# Side-chain edits in a minibinder against Immunity protein 8

The target is Immunity protein 8 from Gammaproteobacteria: MNIELLGISSDQLEPSDSGYPEDFENFDVLIELDLCFENHQADSVFFEFYVASPNAVSCRPINCFSPPTLVIEEFDWNVIKNRVAKLLVHANGSNSWTDVATKLSGQIRPVNLSCFPW

The starting design is a 75-residue minibinder: SALAKREKWLSLFVQIKGAYGKMLVDRGKMAEAEFEAISEAAYDALEAAVDGGASEATLQKMLHSYKRRLVRVAQ

Backbone model:
């Protein structure tokens, strides 16, 4: 089944789906994705990843595992959406959310696993 | 048609509400009263937007925002 992107947003931005960080060259922003299998919009699942500038990544705590992160020089919704679209193509043909999460592991991750029906 | 669009989007909301009610309320992640209050406000907003001629992109954003609201409120 093909994956559809129903929504993309960040609680750290205003508006959440179109806003920009104060410093478009120094940011570390959590992006949330609302995904569904084609024609199954009621059974959507949230995924997340960070979008960060190189200097923001270099300032992250040492001795910590890094979360999934897209590193870009300048915050740009078009760049982010294009990279997400390309990524989701790699999950096409999946038959379960576990399969999707496995295929996209390391690049995005499921949100609130205990809340969603897997 | 306008009637078909209305039916499509309002029925989709009801399906989403049903799925999230099972996921959040039935599993004790959210109080039923709070779930129903958030859902009622979201349904009313969606209905007004559909009847006001909002684009399908706007309606999709509204459904996304509803789901996000529920997930953030849930334990």
């Amino acid at each position: 089944m093909n994956i559809e992107l129903l929504g993309i947003s960040s609680d750290q931005l205003e508006p959440s789906d179109s806003g920009y960080p104060e410093d478009f060259e120094n940011f570390d922003v959590l992006i949330e994705l609302d995904l569904c299998f084609e024609n199954h919009q009621a059974d959507s699942v949230f995924f997340e990843f960070y979008v960060a500038s190189p200097n923001a990544v270099s300032c992250r705590p040492i001795n910590c595992f890094s979360p999934p992160t897209l590193v870009i020089e300048e915050f740009d919704w078009n760049v982010i959406k294009n990279r997400v679209a390309k990524l989701l193509v790699h999950a096409n043909g999946s038959n379960s959310w576990t399969d999707v999460a496995t295929k996209l592991s390391g690049q995005i991750r499921p949100v609130n696993l205990s809340c969603f029906p897997w | 048609s306008a009637l078909a669009k209305r039916e499509k989007w309002l029925s989709l909301f009801v399906q989403i509400k049903g799925a999230y009610g099972k996921m959040l309320v039935d599993r004790g992640k959210m109080a039923e009263a709070e779930f129903e209050a958030i859902s009622e406000a979201a349904y009313d907003a969606l209905e007004a937007a559909v009847d006001g001629g909002a684009s399908e992109a706007t309606l999709q954003k509204m459904l996304h925002s509803y789901k996000r609201r529920l997930v953030r409120v849930a334990q």

The site is an acidic surface where target D11, D17, E32 and D34 lie alongside several serines and the ring of F46. Binder helix 3 covers this area, while helix 1 meets the target loops at Q41–A42 and C115–P117. All structures and binding outcomes here are computed predictions, with no assay behind them. Each step is compared with the reference, the best design so far, beginning with the starting design.

1. K67V, in helix 3, weakens the modelled interaction. The lysine forms a salt bridge with target D34, hydrogen bonds to S44 and rests against F46. Valine can form neither polar bond, and the variant has no reliable placement on the target.

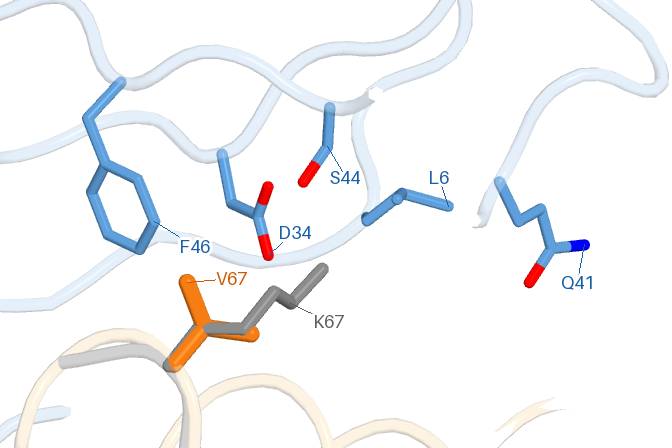
K67V overlaid on the reference pose near target D34, S44 and F46, with the old side chain gray, the new one orange and target residues blue. Here and below, any dashes link polar atoms that lie close in one sampled model; a bond that most other predictions lack is treated as absent in the text.

2. H64K, a helical turn earlier, is predicted to be damaging. The histidine lies against target G7, D34 and F46 and hydrogen bonds to S9 and D34. With lysine the pose becomes uncertain, suggesting that positive charge cannot replace a compact polar ring.

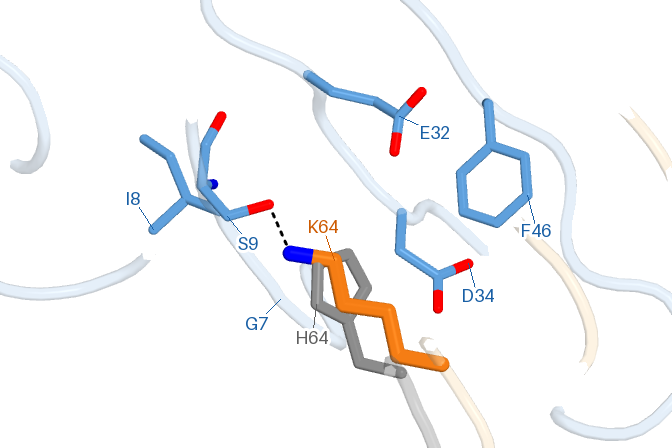
H64K beside target G7, S9, D34 and F46.

3. With K67L, the modelled interaction gets weaker. Leucine could in principle cover target F46, but it has no amine for D34 or S44. No dependable complex emerges, so a hydrophobic group larger than valine appears insufficient too.

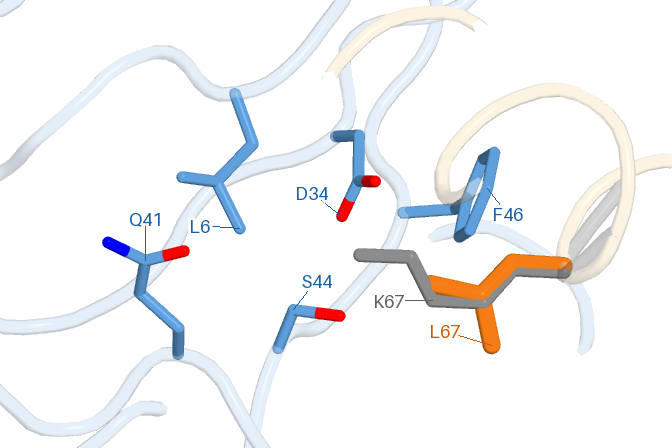
K67L overlaid on the reference pose near target D34, S44 and F46.

4. R72N, late in helix 3, is predicted to be damaging. The arginine pairs with D11 in a target loop. Asparagine is shorter and neutral, and losing that salt bridge may explain why the binder's position becomes unclear.

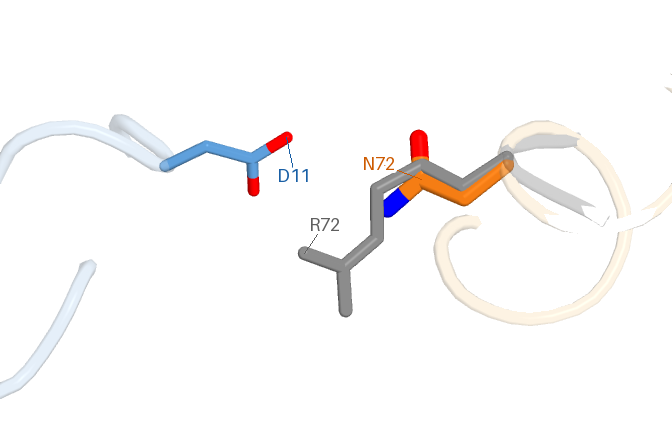
R72N overlaid on the reference pose near target D11.

5. G21Y, in helix 1, leaves the modelled interaction about the same. Neither residue makes a lasting target contact, so the added ring has no evident partner. The reference keeps glycine.

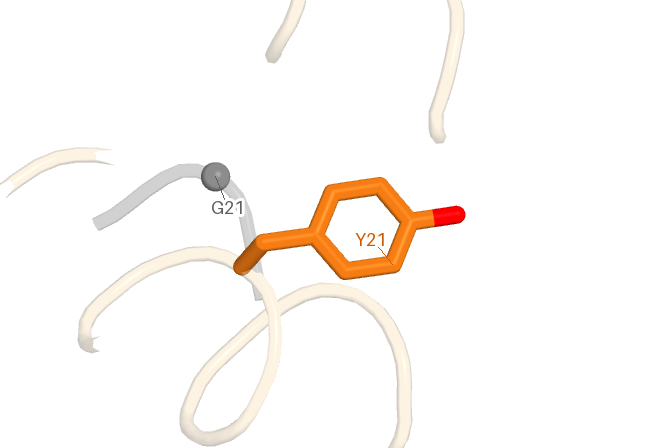
G21Y, with no target residue near enough to draw.

6. K67R makes the modelled interaction weaker. The charge is preserved, yet the variant cannot be placed with confidence. The space among target D34, S44 and F46 may suit lysine's small amine better than arginine's broad guanidinium group.

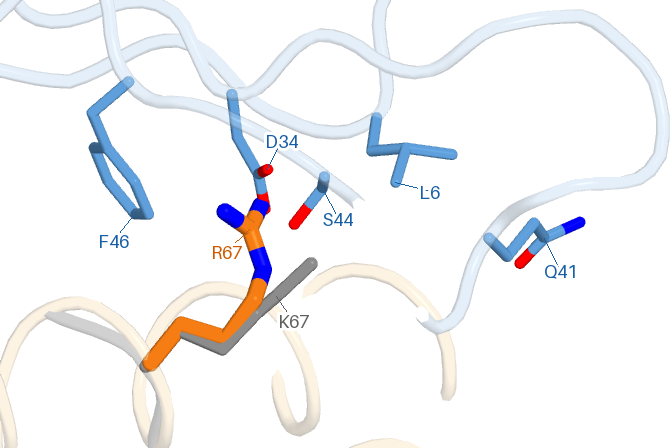
K67R overlaid on the reference pose near target D34, S44 and F46.

7. R68E, in helix 3, is predicted to be damaging. The arginine bridges target D11 and E32, hydrogen bonds to S9 and S16, and leans on F46. Glutamate would probably repel both acids, and no settled pose results.

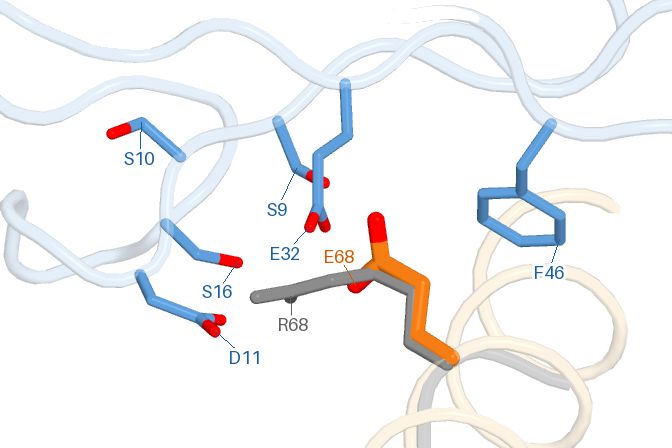
R68E overlaid on the reference pose near target S9, D11, S16 and E32.

8. The modelled interaction also weakens with R68M. Methionine is long and uncharged, but it cannot reproduce the bonds to the target's acids and serines. The pose is again uncertain, which suggests that repulsion alone does not explain the previous step.

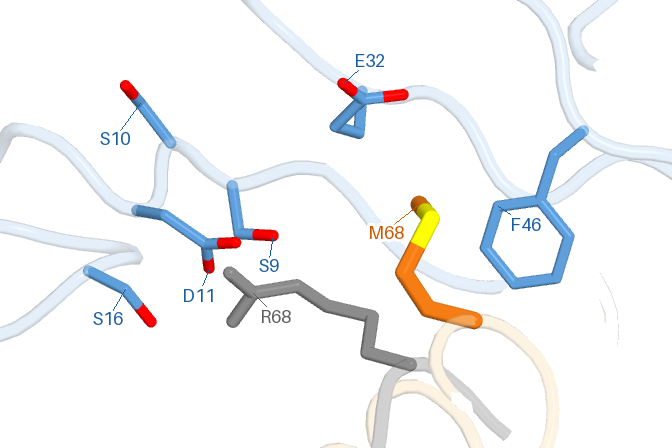
R68M beside target S9, D11, S16, E32 and F46.

9. A74L/Q75R, at the binder's C-terminus, is predicted to be advantageous. Previously A74 has no steady partner and Q75 only grazes target C115. Now L74 sits against target N112 and C115, with its backbone hydrogen bonded to N112, and R75 forms salt bridges with target E32 and E48. Elsewhere, binder L12 and Q15 gain contact with target A42, while binder R27 loses its bond to the target C115 backbone. Both packing and charge pairing plausibly help, though this step cannot separate them. The double variant becomes the reference.

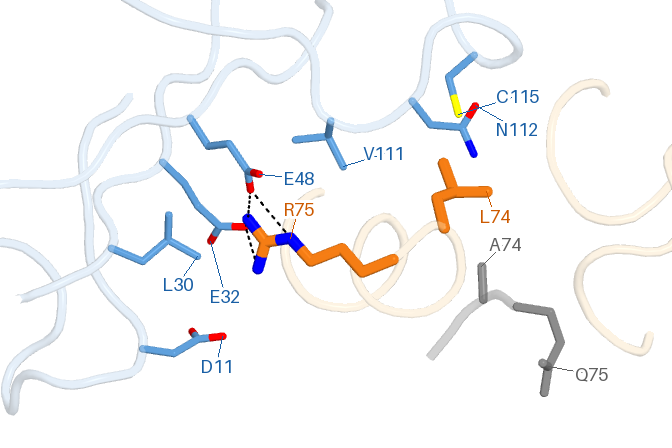
A74L/Q75R near target E32, E48, N112 and C115, with the old binder overlaid on the new pose.

10. K67H/R75A makes the modelled interaction much weaker. The edits remove the lysine paired with target D34 and the arginine paired with target E32 and E48, leaving no trustworthy pose. Histidine is mostly neutral and alanine is tiny, so both may contribute.

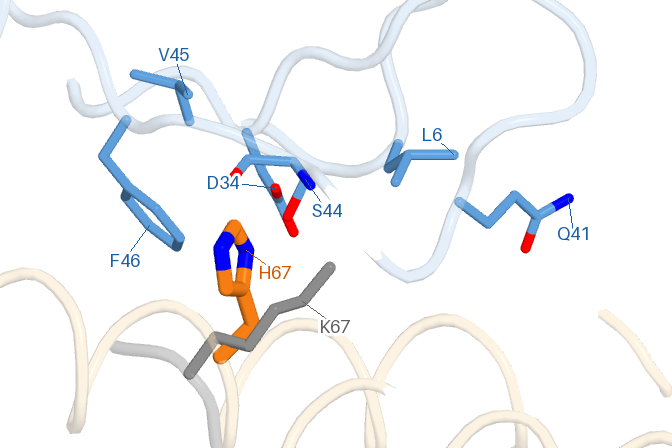
K67H overlaid on the reference pose near target D34, S44 and F46.

11. Q15M/H64Y is predicted to be damaging. In helix 1, M15 touches target A42 as glutamine does. Y64 extends to target I8 and the S9 backbone but lacks histidine's hydrogen bond to D34. Binder R72 gains a salt bridge to target E32, while binder R68 and L74 lose packing against target S9 and N112, respectively. The missing D34 bond could outweigh the added contacts, although neither edit is tested alone.

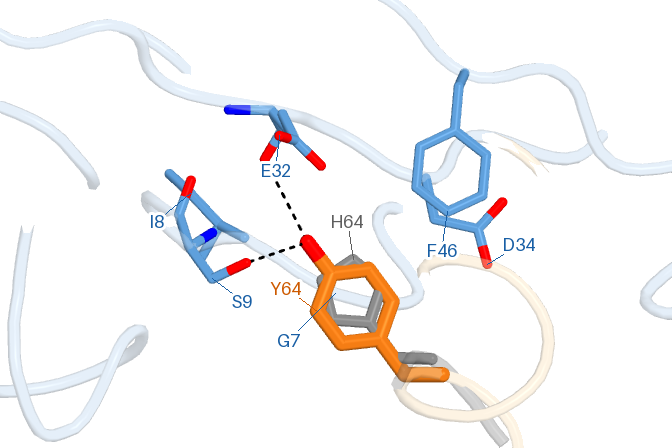
H64Y beside target I8, S9, D34 and F46.

12. V73A, in helix 3, is predicted to be tolerated, with essentially no change. Neither side chain engages the target steadily. Neighbouring L74 loses its packing against target N112 at no clear cost, and the reference retains valine.

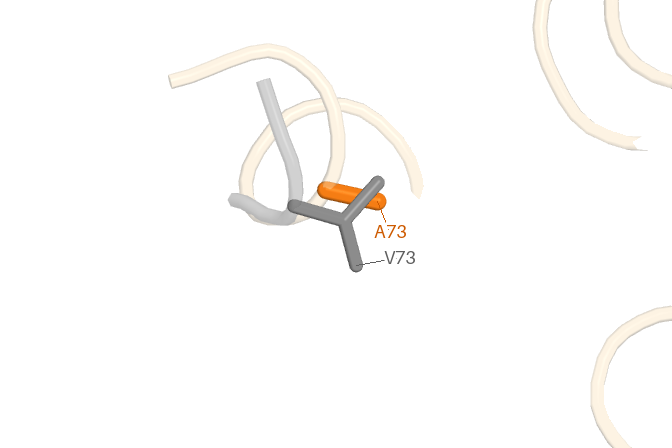
V73A, with no target residue near enough to draw.

13. With R27I/R75Y, the modelled interaction gets weaker. In the loop after helix 1, I27 gives up a hydrogen bond to the target S114 backbone and only brushes C115. Y75 hydrogen bonds to target E32 and touches V111, but the salt bridges to E32 and E48 are gone. Lost charge pairing is a plausible cause, though the two edits are not separated here.

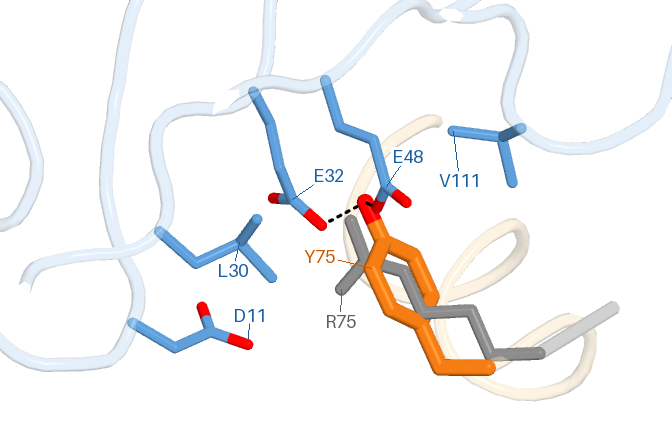
R75Y beside target E32, E48 and V111.

14. H64Q is predicted to be damaging. Glutamine keeps a hydrogen bond to target D34 and reaches L6, but loses the S9 bond and the packing against G7 and F46. Binder L12 also loses contact with target Q41. Histidine's advantage seems to lie in bonding to both polar partners while packing its ring.

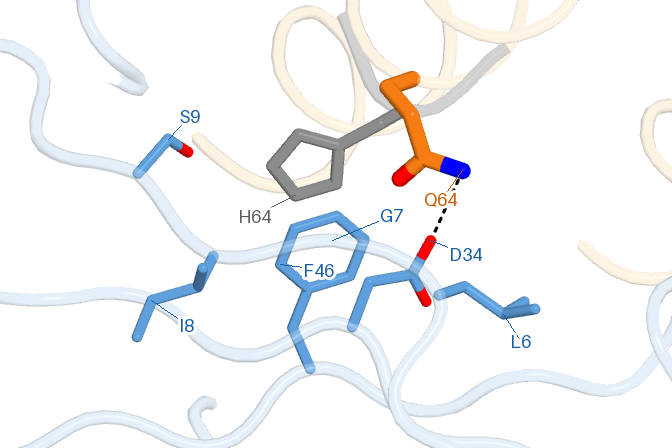
H64Q beside target L6, S9, D34 and F46.

15. Q60W/H64L greatly weakens the modelled interaction. In helix 3, Q60 touches target L6 and hydrogen bonds to Q41, while binder H64 bonds to target S9 and D34. The variant has no convincing pose. Tryptophan's bulk, leucine's lack of polar groups or both could be responsible.

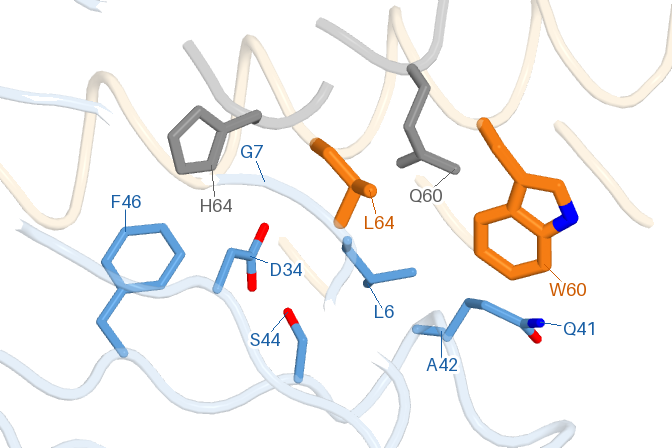
Q60W/H64L beside target L6, D34, Q41 and F46.

16. With A19N, in helix 1, the modelled interaction gets stronger. Alanine scarcely reaches target A42, whereas asparagine hydrogen bonds to the A42 backbone and to D43. Its short amide appears well matched to the polar groups of this target loop, and N19 joins the reference.

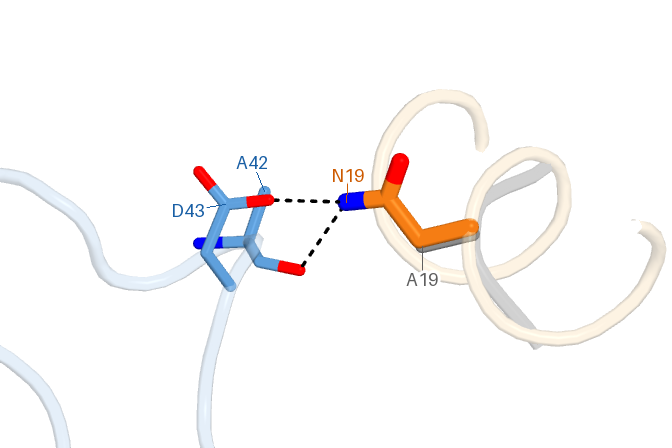
A19N beside target A42 and D43.

17. R27V is predicted to be strongly advantageous. The loop arginine bonds to the target S114 backbone and touches C115, while valine has no persistent target contact. Binder N19 gains packing against target W118, and binder M23 against target P117 and W118. Meanwhile binder V71 and L74 lose packing against target V111 and N112, respectively. A smaller residue may let the target's tail settle onto helix 1, but the contacts do not fully explain so large a gain. V27 is carried forward.

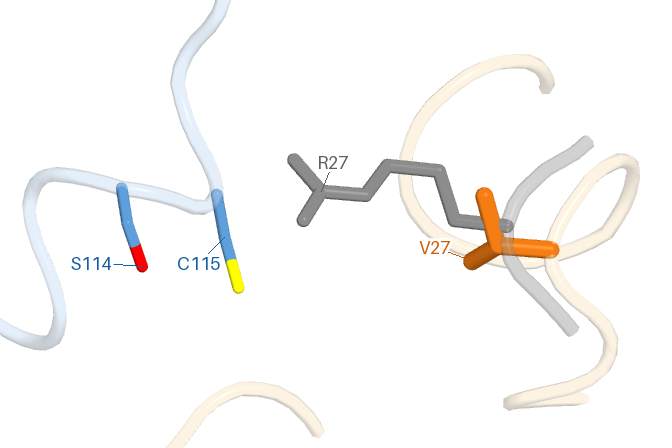
R27V beside target S114 and C115.

18. K61H/K67H leaves the modelled interaction far weaker. These helix 3 lysines form salt bridges with target D17 and D34, respectively. Shorter, mostly uncharged histidines would probably sustain neither, and the binder's placement becomes unreliable. The share due to K61H is unknown.

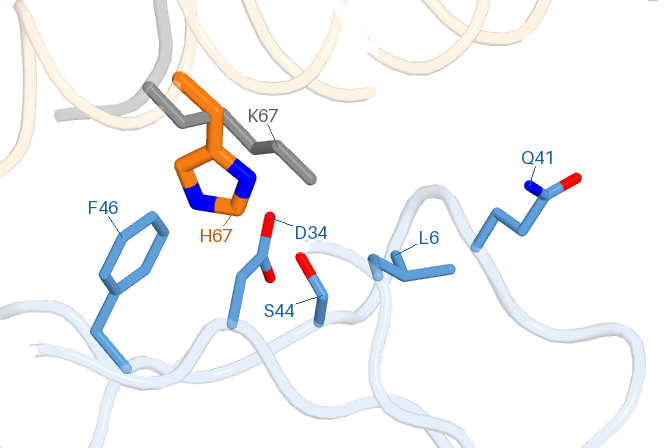
K67H beside target D34, S44 and F46.

19. R75Q, which restores the starting residue, is predicted to be damaging. Glutamine keeps the contact with target V111 but loses the salt bridges to E32 and E48. This single edit shows that R75 contributes in its own right, probably through its charge, and the reference keeps it.

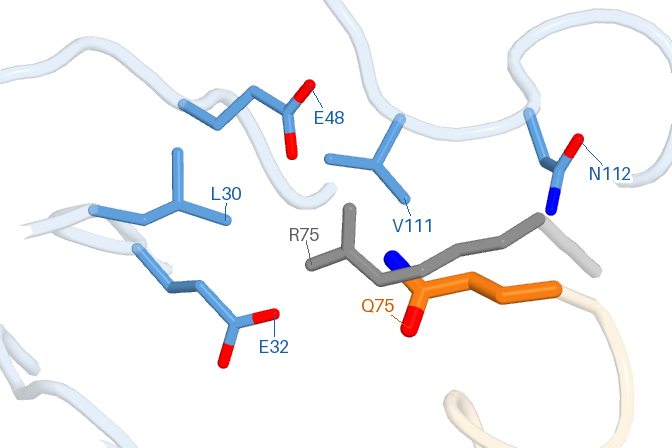
R75Q beside target E32, E48 and V111.

The best design overall carries A19N/R27V/A74L/Q75R, with a confidently predicted interface and a far stronger modelled interaction than the start: SALAKREKWLSLFVQIKGNYGKMLVDVGKMAEAEFEAISEAAYDALEAAVDGGASEATLQKMLHSYKRRLVRVLR

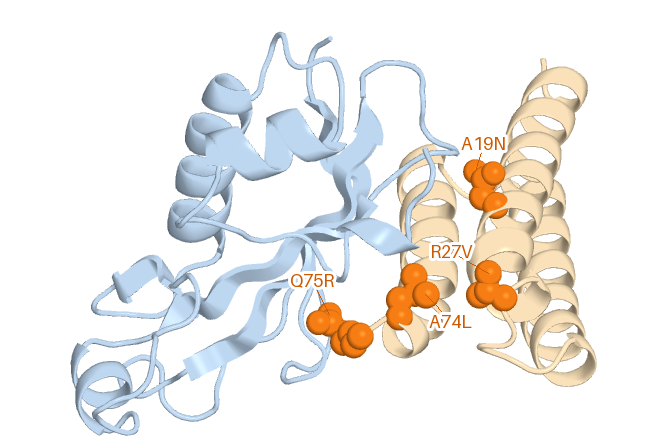
The final complex, with the target pale blue, the binder pale orange and the side chains of A19N/R27V/A74L/Q75R as orange spheres.

Against this target, the predictions favor a helix 3 and C-terminus that give the acids specific basic partners: binder K67 for target D34, R68 for target D11 and E32, R72 for target D11, and R75 for target E32 and E48. Binder K61 pairs with target D17, though it is never edited alone. At binder position 64 they favor histidine, which bonds to target S9 and D34 while packing against F46.

On helix 1, they favor a short amide at position 19 for target A42 and D43, with valine over arginine at nearby loop position 27. Hydrophobic binder residues complete the interface, with L12 and I16 against target A42, and M23 and L74 against the target's tail, although their separate contributions are untested. Binder positions 21 and 73 tolerate the edits tried without benefit. The predictions argue against neutralizing or reversing the interface charges, replacing H64, or assuming that lysine and arginine are interchangeable.